An arginine on a helix near the target's C-terminus is the landmark of this site, which also takes in a short strand and an acidic loop. The target is a CheW-like domain-containing protein from unclassified Candidatus Omnitrophota, possibly just one domain of it, and the binder is a nanobody.

Target sequence: MSTDTDQKAEDRASAQDLALKDIEGSVILIQGVFKPAVFNLLPKGNGNEVFVMEGRPSLESANTTCQELLGRKIRPTLIADNMAGFLFYKRLVKEVWLSYQMADEQGALCQIGGLILGVLGKRHHVPVKLYPSSEESKLMGKQRDIFYFQGVKVAPANIKGYVPLMEWLPREYITEIHA

Starting nanobody: QVQLVESGGGLVQAGGSLRLSCAASGRTSSINSMGWYRQAPGKQRELVAAILNDGIKIYGDFVKGRFTISRGNAKNTVYLQMNSLSVEDTAVYYCAAVKSNGLLKVQPNGDKVDYWGQGTQVTVSS

Backbone model:
């Protein structure tokens, strides 16, 4: 790198940017609800930060997956579903873990939000690893499911909701499948 | 039409590592995936790992992050790096190749495998 470019980048660094640099390339970004034994595979030691997507509308990643990690003395960082792009752009993510319900020649059935993470992983050259889900979910939820967040209504009356709960992740976005 | 030759097996102490290699020759352009199965005495053959032509890797449930499959530069060779070995990993390890496209989950007993190697013994002592 040129010395002038490096110096200017350093001069613009803020305390927040320095904190992000401490976890650069160390984030394992997780979405879904997994068979508990999957978390035995998490690497130990420095350079491994576990971030968990909240997983609207069900919030199962925010609740079930985070509780499982805490029981293993792993303290996750919770992130909202729409914030993943920030992590990739800042080069924080080293790999993505998605739970899958089934897989075939065309891809894998994942919790909604898996496709966005698959696309981000491919775009940013981050491996996307699939692990077995502990649950089977319906393909569609009820309209009510998107209008409430923790019991609080988040939208005005008289609009429609659309609530897919599962989606197929095309094989082009998959790096590894674990049974 | 395709021949598979394994190497790298042997005796290792528990906690140790081995690296298996499998070289394919013949009409290798028809191969969609290559991989490894193992069979211990009195047990059914089971999938260890597979790698597809597009690079997708598939691991069996007992692997638990300890093994890594990779492909050589020419795509005719696959490797299995086995770490943290235990006595339960003692088995004959077979190289396998499948012609059919896009098999993300191979049968646990290998029923759809098109080509087998002759196997290499891995023995883990306690």
């Amino acid at each position: 790198m040129s010395t002038d470019t490096d110096q200017k980048a350093e001069d613009r660094a803020s305390a927040q940017d320095l904190a992000l640099k401490d976890i650069e390339g160390s984030v394992i970004l997780i979405q879904g609800v997994f068979k508990p034994a999957v978390f035995n595979l998490l690497p130990k030691g420095n350079g491994n930060e576990v971030f968990v997507m909240e997983g609207r509308p069900s919030l199962e990643s925010a609740n079930t997956t985070c509780q499982e990690l805490l029981g293993r003395k792993i303290r996750p960082t919770l992130i909202a579903d729409n914030m993943a792009g920030f992590l990739f752009y800042k080069r924080l993510v080293k790999e993505v873990w998605l739970s899958y319900q089934m897989a075939d020649e065309q891809g894998a059935l994942c919790q909604i939000g898996g496709l966005i993470l698959g696309v981000l992983g491919k775009r940013h050259h981050v491996p996307v690893k699939l692990y077995p889900s502990s649950e089977e979910s319906k393909l569609m939820g009820k309209q009510r499911d998107i209008f409430y967040f923790q019991g609080v209504k988040v939208a005005p009356a008289n609009i429609k909701g659309y609530v897919p709960l599962m989606e197929w992740l095309p094989r082009e976005y998959i790096t590894e499948i674990h049974a | 039409q395709v021949q598979l030759v394994e190497s790298g097996g042997g005796l290792v102490q528990a906690g140790g590592s081995l690296r298996l290699s499998c070289a394919a020759s013949g009409r290798t352009s028809s191969i969609n995936s290559m991989g490894w199965y193992r069979q211990a005495p009195g047990k059914q053959r089971e999938l260890v790992a597979a790698i597809l032509n597009d690079g997708i890797k598939i691991y069996g449930d007992f692997v638990k992050g300890r093994f890594t499959i990779s492909r050589g530069n020419a795509k005719n060779t696959v490797y299995l790096q086995m770490n943290s070995l235990s006595v339960e990993d003692t088995a004959v390890y077979y190289c396998a190749a499948v012609k059919s496209n896009g098999l993300l989950k191979v049968q646990p007993n290998g029923d759809k495998v098109d080509y087998w190697g002759q196997g290499t013994q891995v023995t883990v002592s306690s």

Numbering runs sequentially along each chain, not by an antibody scheme. At the start, the nanobody's CDR2 pairs backbone to backbone with target residues 175 to 179 and forms a salt bridge with that arginine, Arg171, while CDR3 meets target Asp104 and Glu105.

Every change is made in the nanobody, and each variant is compared with the reference, the best design so far. Structures and outcomes alike come from computer prediction, with no assay behind them.

## Gly102Ser

What happens when Gly102 in CDR3, which grazes target Glu105 and Arg171, becomes serine? The change is predicted to be neutral and is not kept. Serine only brushes Glu105, and neighboring Leu103 loses its backbone hydrogen bond to that target residue.

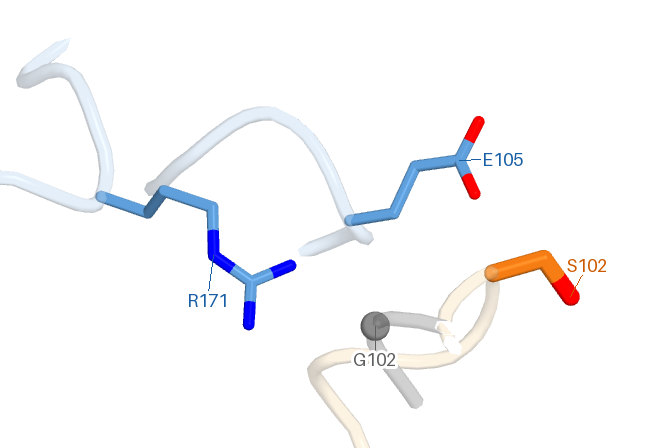
Gly102Ser near target Glu105 and Arg171, with the old side chain in gray, the new one in orange and target residues in blue. Each close-up shows one of several predicted models, with close polar atoms joined by dashes; the text goes by what most predictions agree on, which may be fewer bonds.

## Lys105Leu

Can leucine replace Lys105, a CDR3 residue with no lasting target contact? The variant ranks far worse. It cannot be placed reliably on the target, and the contacts do not explain why.

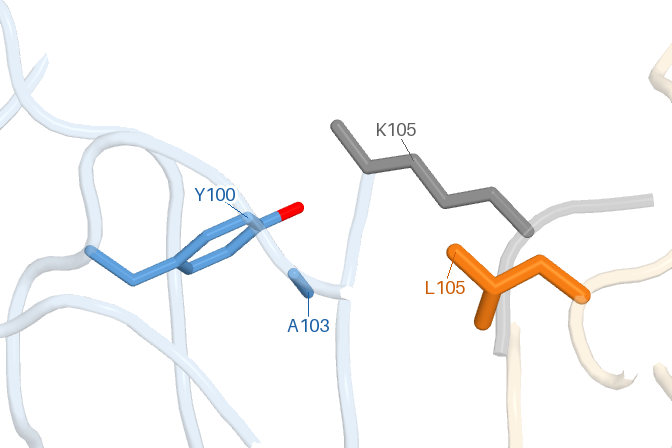
Lys105Leu with target Tyr100 and Ala103.

## Ile58Leu+Tyr59Leu+Asn101Glu

Tyr59 pairs with the backbone of target Ile177 and Ala179 and rests on His178, while Ile58 and Asn101 skim target Ile177 and Glu105, respectively. How does changing all three fare? It is predicted to be strongly deleterious, leaving no dependable pose. A glutamate might be repelled by the acidic loop, but no change is isolated here.

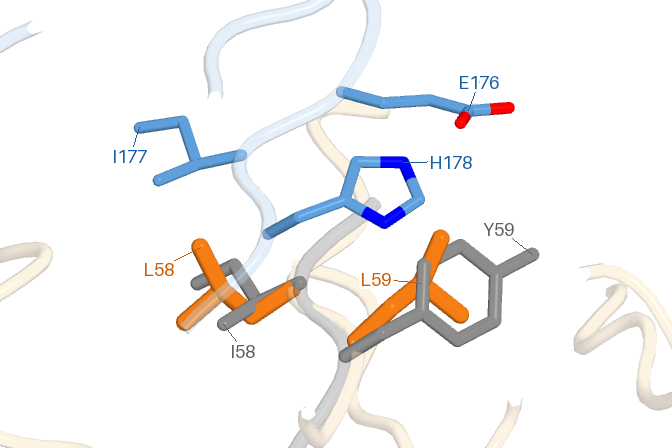
Tyr59Leu and Ile58Leu beside target Glu176, Ile177 and His178.

## Asn101Arg

What about a positive charge in place of Asn101, which lightly touches target Glu105? This ranks worse, and the nanobody's placement becomes uncertain. Arginine may be too long for the position, despite the acidic residues nearby.

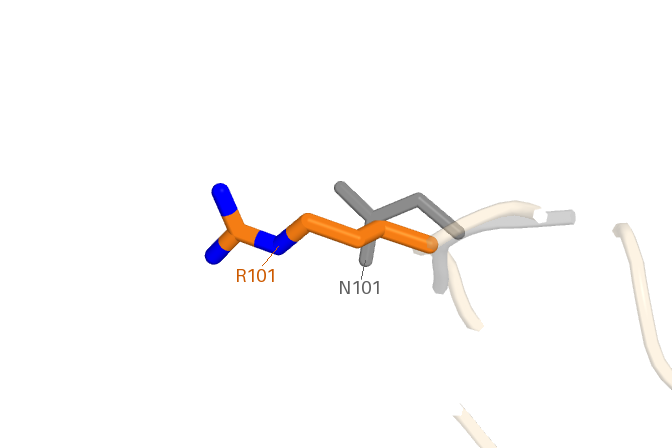
Asn101Arg, with no target residue near enough to draw.

## Tyr59Ile+Gly102Ser+Leu104Gly

Tyr59 lies along the target strand, Gly102 makes only glancing contact, and Leu104 leans on target Asp104 and Glu105. What comes of changing them together? The variant ranks better and becomes the reference.

Ile59 keeps the backbone pairing, Ser102 settles against target Asp104 and Glu105, and Gly104 just grazes target Ala103. Nanobody Leu103 trades its hydrogen bond to Glu105 for one to the backbone of Asp104, while Ile56 and Ile58 gain packing against target Ile174 and Ile177, respectively. Isoleucine suits strands and glycine may let CDR3 resettle, though no single change can take the credit.

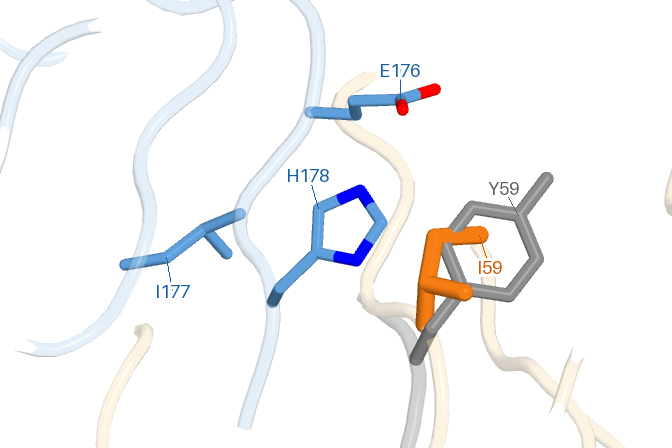
Tyr59Ile beside target Glu176, Ile177 and His178.

## Leu103Phe

Leu103 now bonds to the backbone of target Asp104 and nestles against Gly107 and Arg171. How does phenylalanine do there? It is predicted to be deleterious. The ring adds contact with target Ala103, Ile174 and Ile177, but the backbone bond disappears and nanobody Ser102 slips off Asp104. The extra bulk probably displaces CDR3.

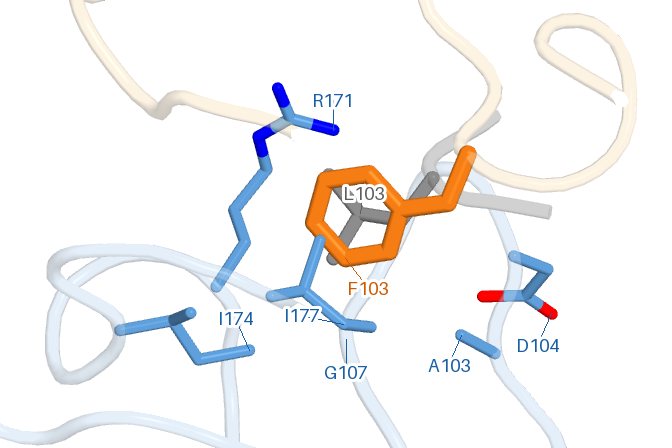
Leu103Phe among target Ala103, Asp104, Gly107, Arg171, Ile174 and Ile177.

## Ile56Leu+Leu103Ile+Gly104Asn

Ile56 sits against target Arg171 and Ile174, Leu103 links the acidic loop to Arg171, and Gly104 brushes target Ala103. What do two isomer swaps and an asparagine bring? Together they rank worse. Ile103 and Asn104 both touch target Asp104, but the backbone bond to it is gone, and positions 56 and 103 no longer pack against Arg171. Side-chain shape may matter even at equal size, although the three effects cannot be separated.

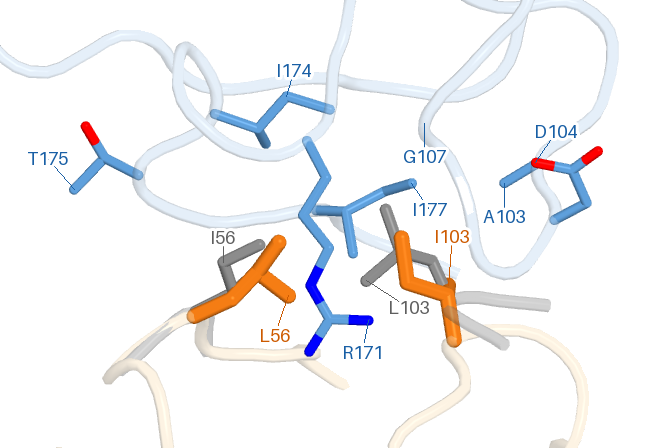
Leu103Ile and Ile56Leu with target residues including Asp104, Arg171, Ile174 and Ile177.

## Asp54Trp

Can tryptophan stand in for Asp54, the salt-bridge partner of target Arg171? The change is predicted to be strongly deleterious. No trustworthy pose emerges, plausibly because the charge pair is lost.

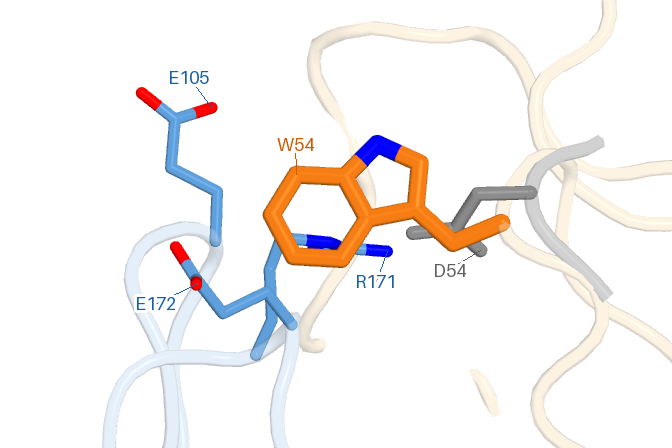
Asp54Trp laid onto the earlier design's pose, with target Glu105, Arg171 and Glu172.

## Lys57Asn

Lys57 pairs with the backbone of target Thr175 and Ile177 and lies against Glu176. Does asparagine serve the same role? It ranks far worse, with no well-defined complex. Asparagine is shorter, uncharged and less suited to strands, any of which could unsettle the pairing.

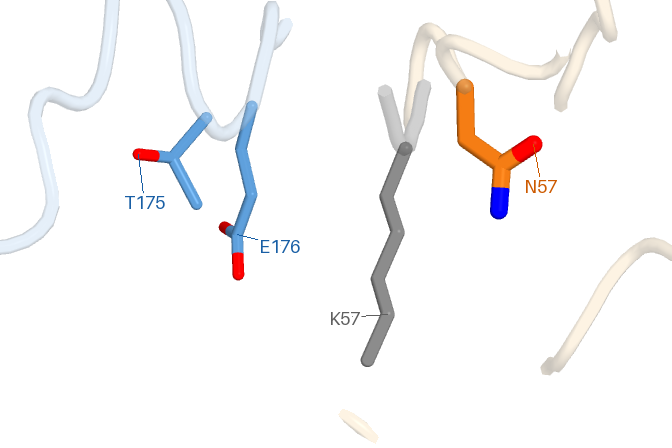
Lys57Asn beside target Thr175 and Glu176.

## Leu103Tyr

How does tyrosine fare in place of Leu103, against target Asp104, Gly107 and Arg171? The variant ranks far worse and has no reliable placement. As with phenylalanine, the ring may crowd this spot, and a hydroxyl could be costly to bury.

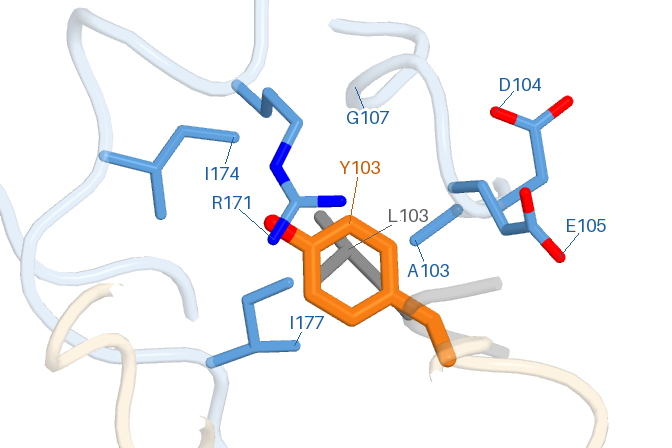
Leu103Tyr with target residues including Asp104, Gly107, Arg171 and Ile177.

## Lys57Trp

What if Lys57, alongside target Glu176, becomes a large aromatic residue? Tryptophan is predicted to be strongly deleterious, and the pose is left unresolved. Since tryptophan is comfortable in strands, lysine's slim shape or positive charge may be what counts.

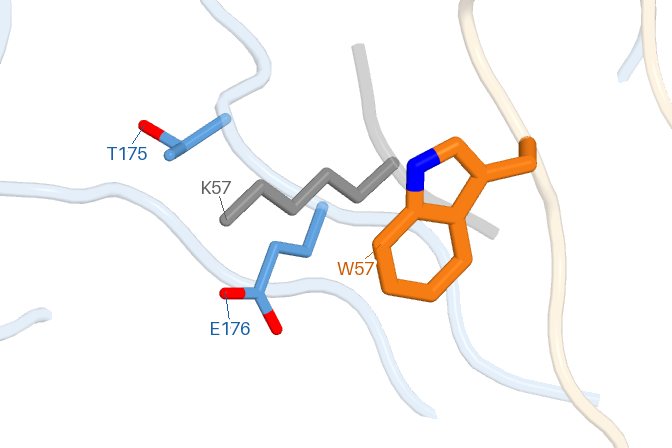
Lys57Trp beside target Thr175 and Glu176.

## Ile59Tyr+Asn101Ser+Lys105Phe

In the reference, Ile59 pairs with the target strand, Asn101 hydrogen-bonds to target Arg171, and Lys105 has no steady partner. What follows from restoring tyrosine while changing the other two? The combination ranks far worse and yields no convincing complex. Losing Asn101's bonds or the lysine could be responsible, so this says little about tyrosine itself.

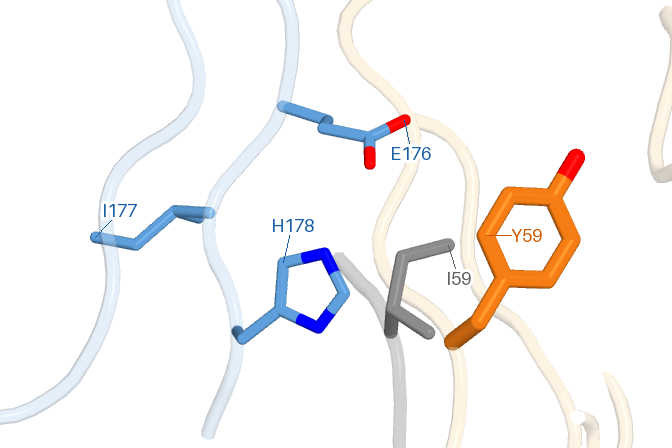
Ile59Tyr laid onto the earlier design's pose, with target Glu176, Ile177 and His178.

## Lys57Arg+Ile58Leu+Ile59Leu

Lys57, Ile58 and Ile59 line up against target Glu176, Ile177 and His178. How do conservative changes along this stretch play out? They are predicted to be deleterious. Yet the backbone pairing survives and Arg57 adds a salt bridge to Glu176, so the contacts do not account for the result. One possibility is that the β-branched isoleucines hold the strand's shape better.

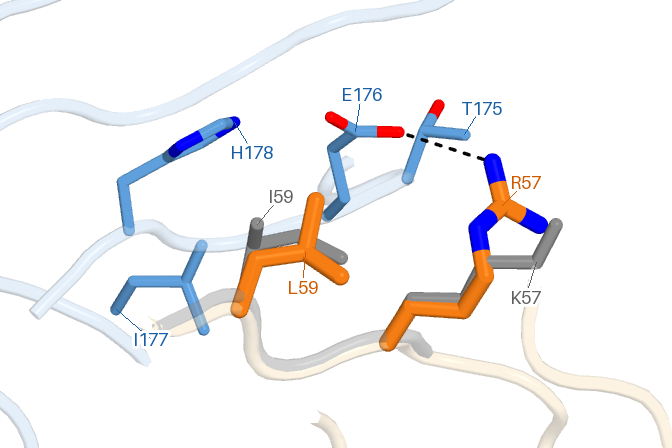
Ile59Leu and Lys57Arg along target Thr175, Glu176, Ile177 and His178.

## Asp54Asn

Is a neutral residue of similar shape enough where Asp54 pairs with target Arg171? Asparagine ranks far worse, and the nanobody finds no clear position. Taken with the tryptophan variant, this suggests that the negative charge is the key.

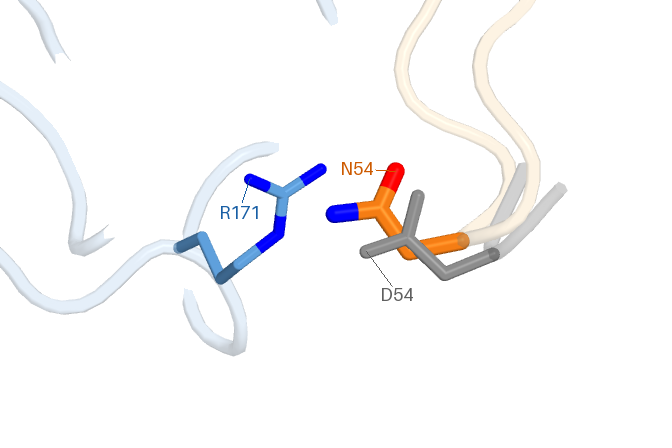
Asp54Asn laid onto the earlier design's pose, with target Arg171.

## Gly55Glu

What does glutamate do in place of Gly55, which only skims target Thr175? It is predicted to be strongly deleterious, with no credible pose. The CDR2 turn may need a backbone shape that glycine adopts most easily.

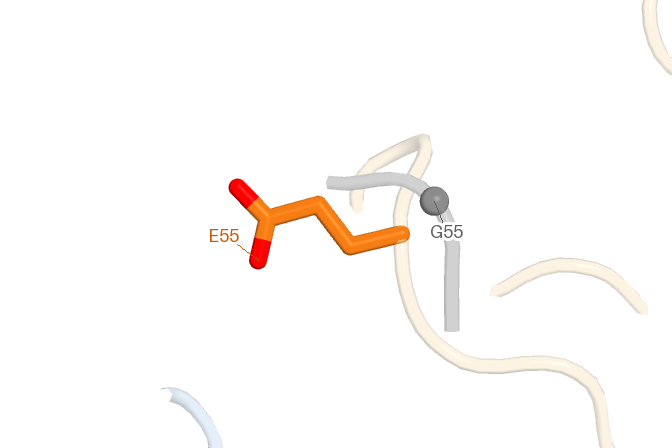
Gly55Glu, with no target residue close enough to show.

## Leu52Trp+Asn101Ser+Gly110Ala

Leu52 grazes target Arg171, Asn101 hydrogen-bonds to it, and Gly110 makes no consistent target contact. Where does changing this trio lead? The variant ranks far worse. Trp52 presses against target Glu105 and Arg171, and nanobody Val106 reaches target Ala103 and Ile177. However, Ser101 lets go of Arg171, Ser102 leaves the acidic loop, and Ile56 loses target Ile174. The new packing seems a poor trade, though the responsible change is unclear.

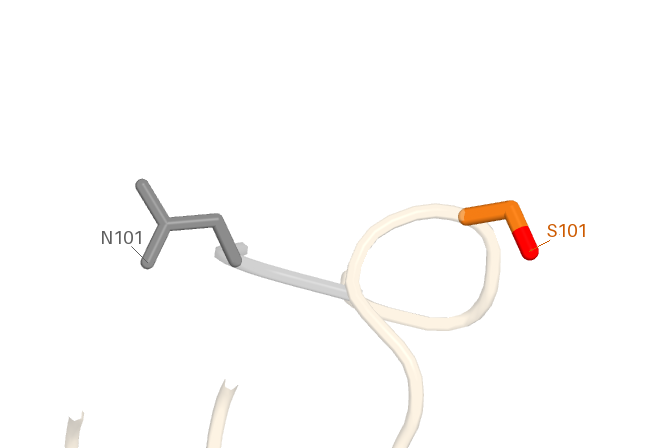
Asn101Ser, with the old binder laid onto the new pose and no target residue near enough to draw.

## Leu52Phe

And if Leu52, at the edge of target Arg171, alone becomes phenylalanine? The change is predicted to be beneficial and is carried forward. Phe52 still only brushes Arg171, but nanobody Ile59 gains packing against target Glu176, and Leu103 against target Asp104 and Ile177. The benefit may be indirect, with the ring steadying the binding loops.

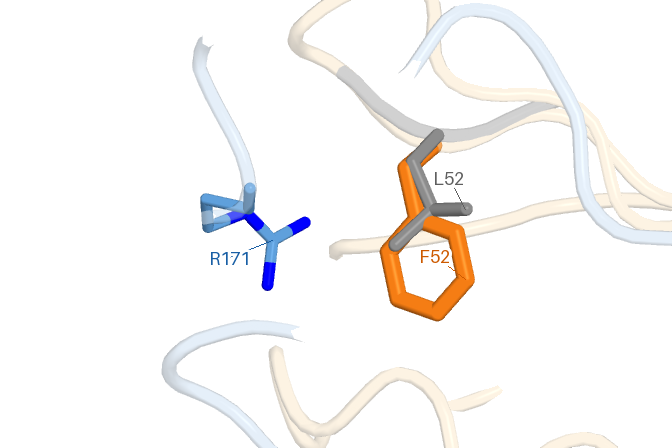
Leu52Phe beside target Arg171.

## What this target wants

The best design is Leu52Phe+Tyr59Ile+Gly102Ser+Leu104Gly. It ranks far better than the start, and its interface is predicted with moderate confidence.

Final nanobody: QVQLVESGGGLVQAGGSLRLSCAASGRTSSINSMGWYRQAPGKQRELVAAIFNDGIKIIGDFVKGRFTISRGNAKNTVYLQMNSLSVEDTAVYYCAAVKSNSLGKVQPNGDKVDYWGQGTQVTVSS

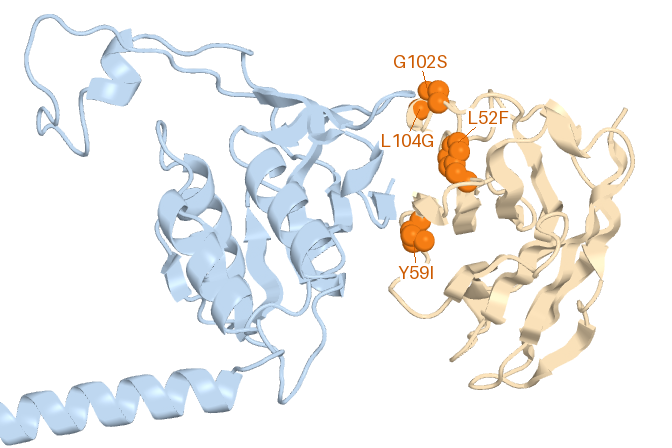
The whole final complex, with the target pale blue, the binder pale orange and side chains that differ from the start as orange spheres.

The predictions favor a binder that surrounds target Arg171, with a negative charge from Asp54, aliphatic packing from Ile56 and Leu103, and a backbone hydrogen bond involving Asn101. Along the target strand, they favor backbone pairing through positions 57 and 59, with lysine at 57 and isoleucines at 58 and 59. Phenylalanine is preferred to leucine at 52, and the small Ser102 and Gly104 suit the acidic loop, though their benefit appears only together with Ile59.

The predictions argue against removing the charge at 54, replacing Gly55 or Lys57, or putting arginine at 101, an aromatic ring at 103 or a hydrophobic residue at 105. They also give little reward for extra contacts that come at the expense of hydrogen bonds to target Asp104 and Arg171.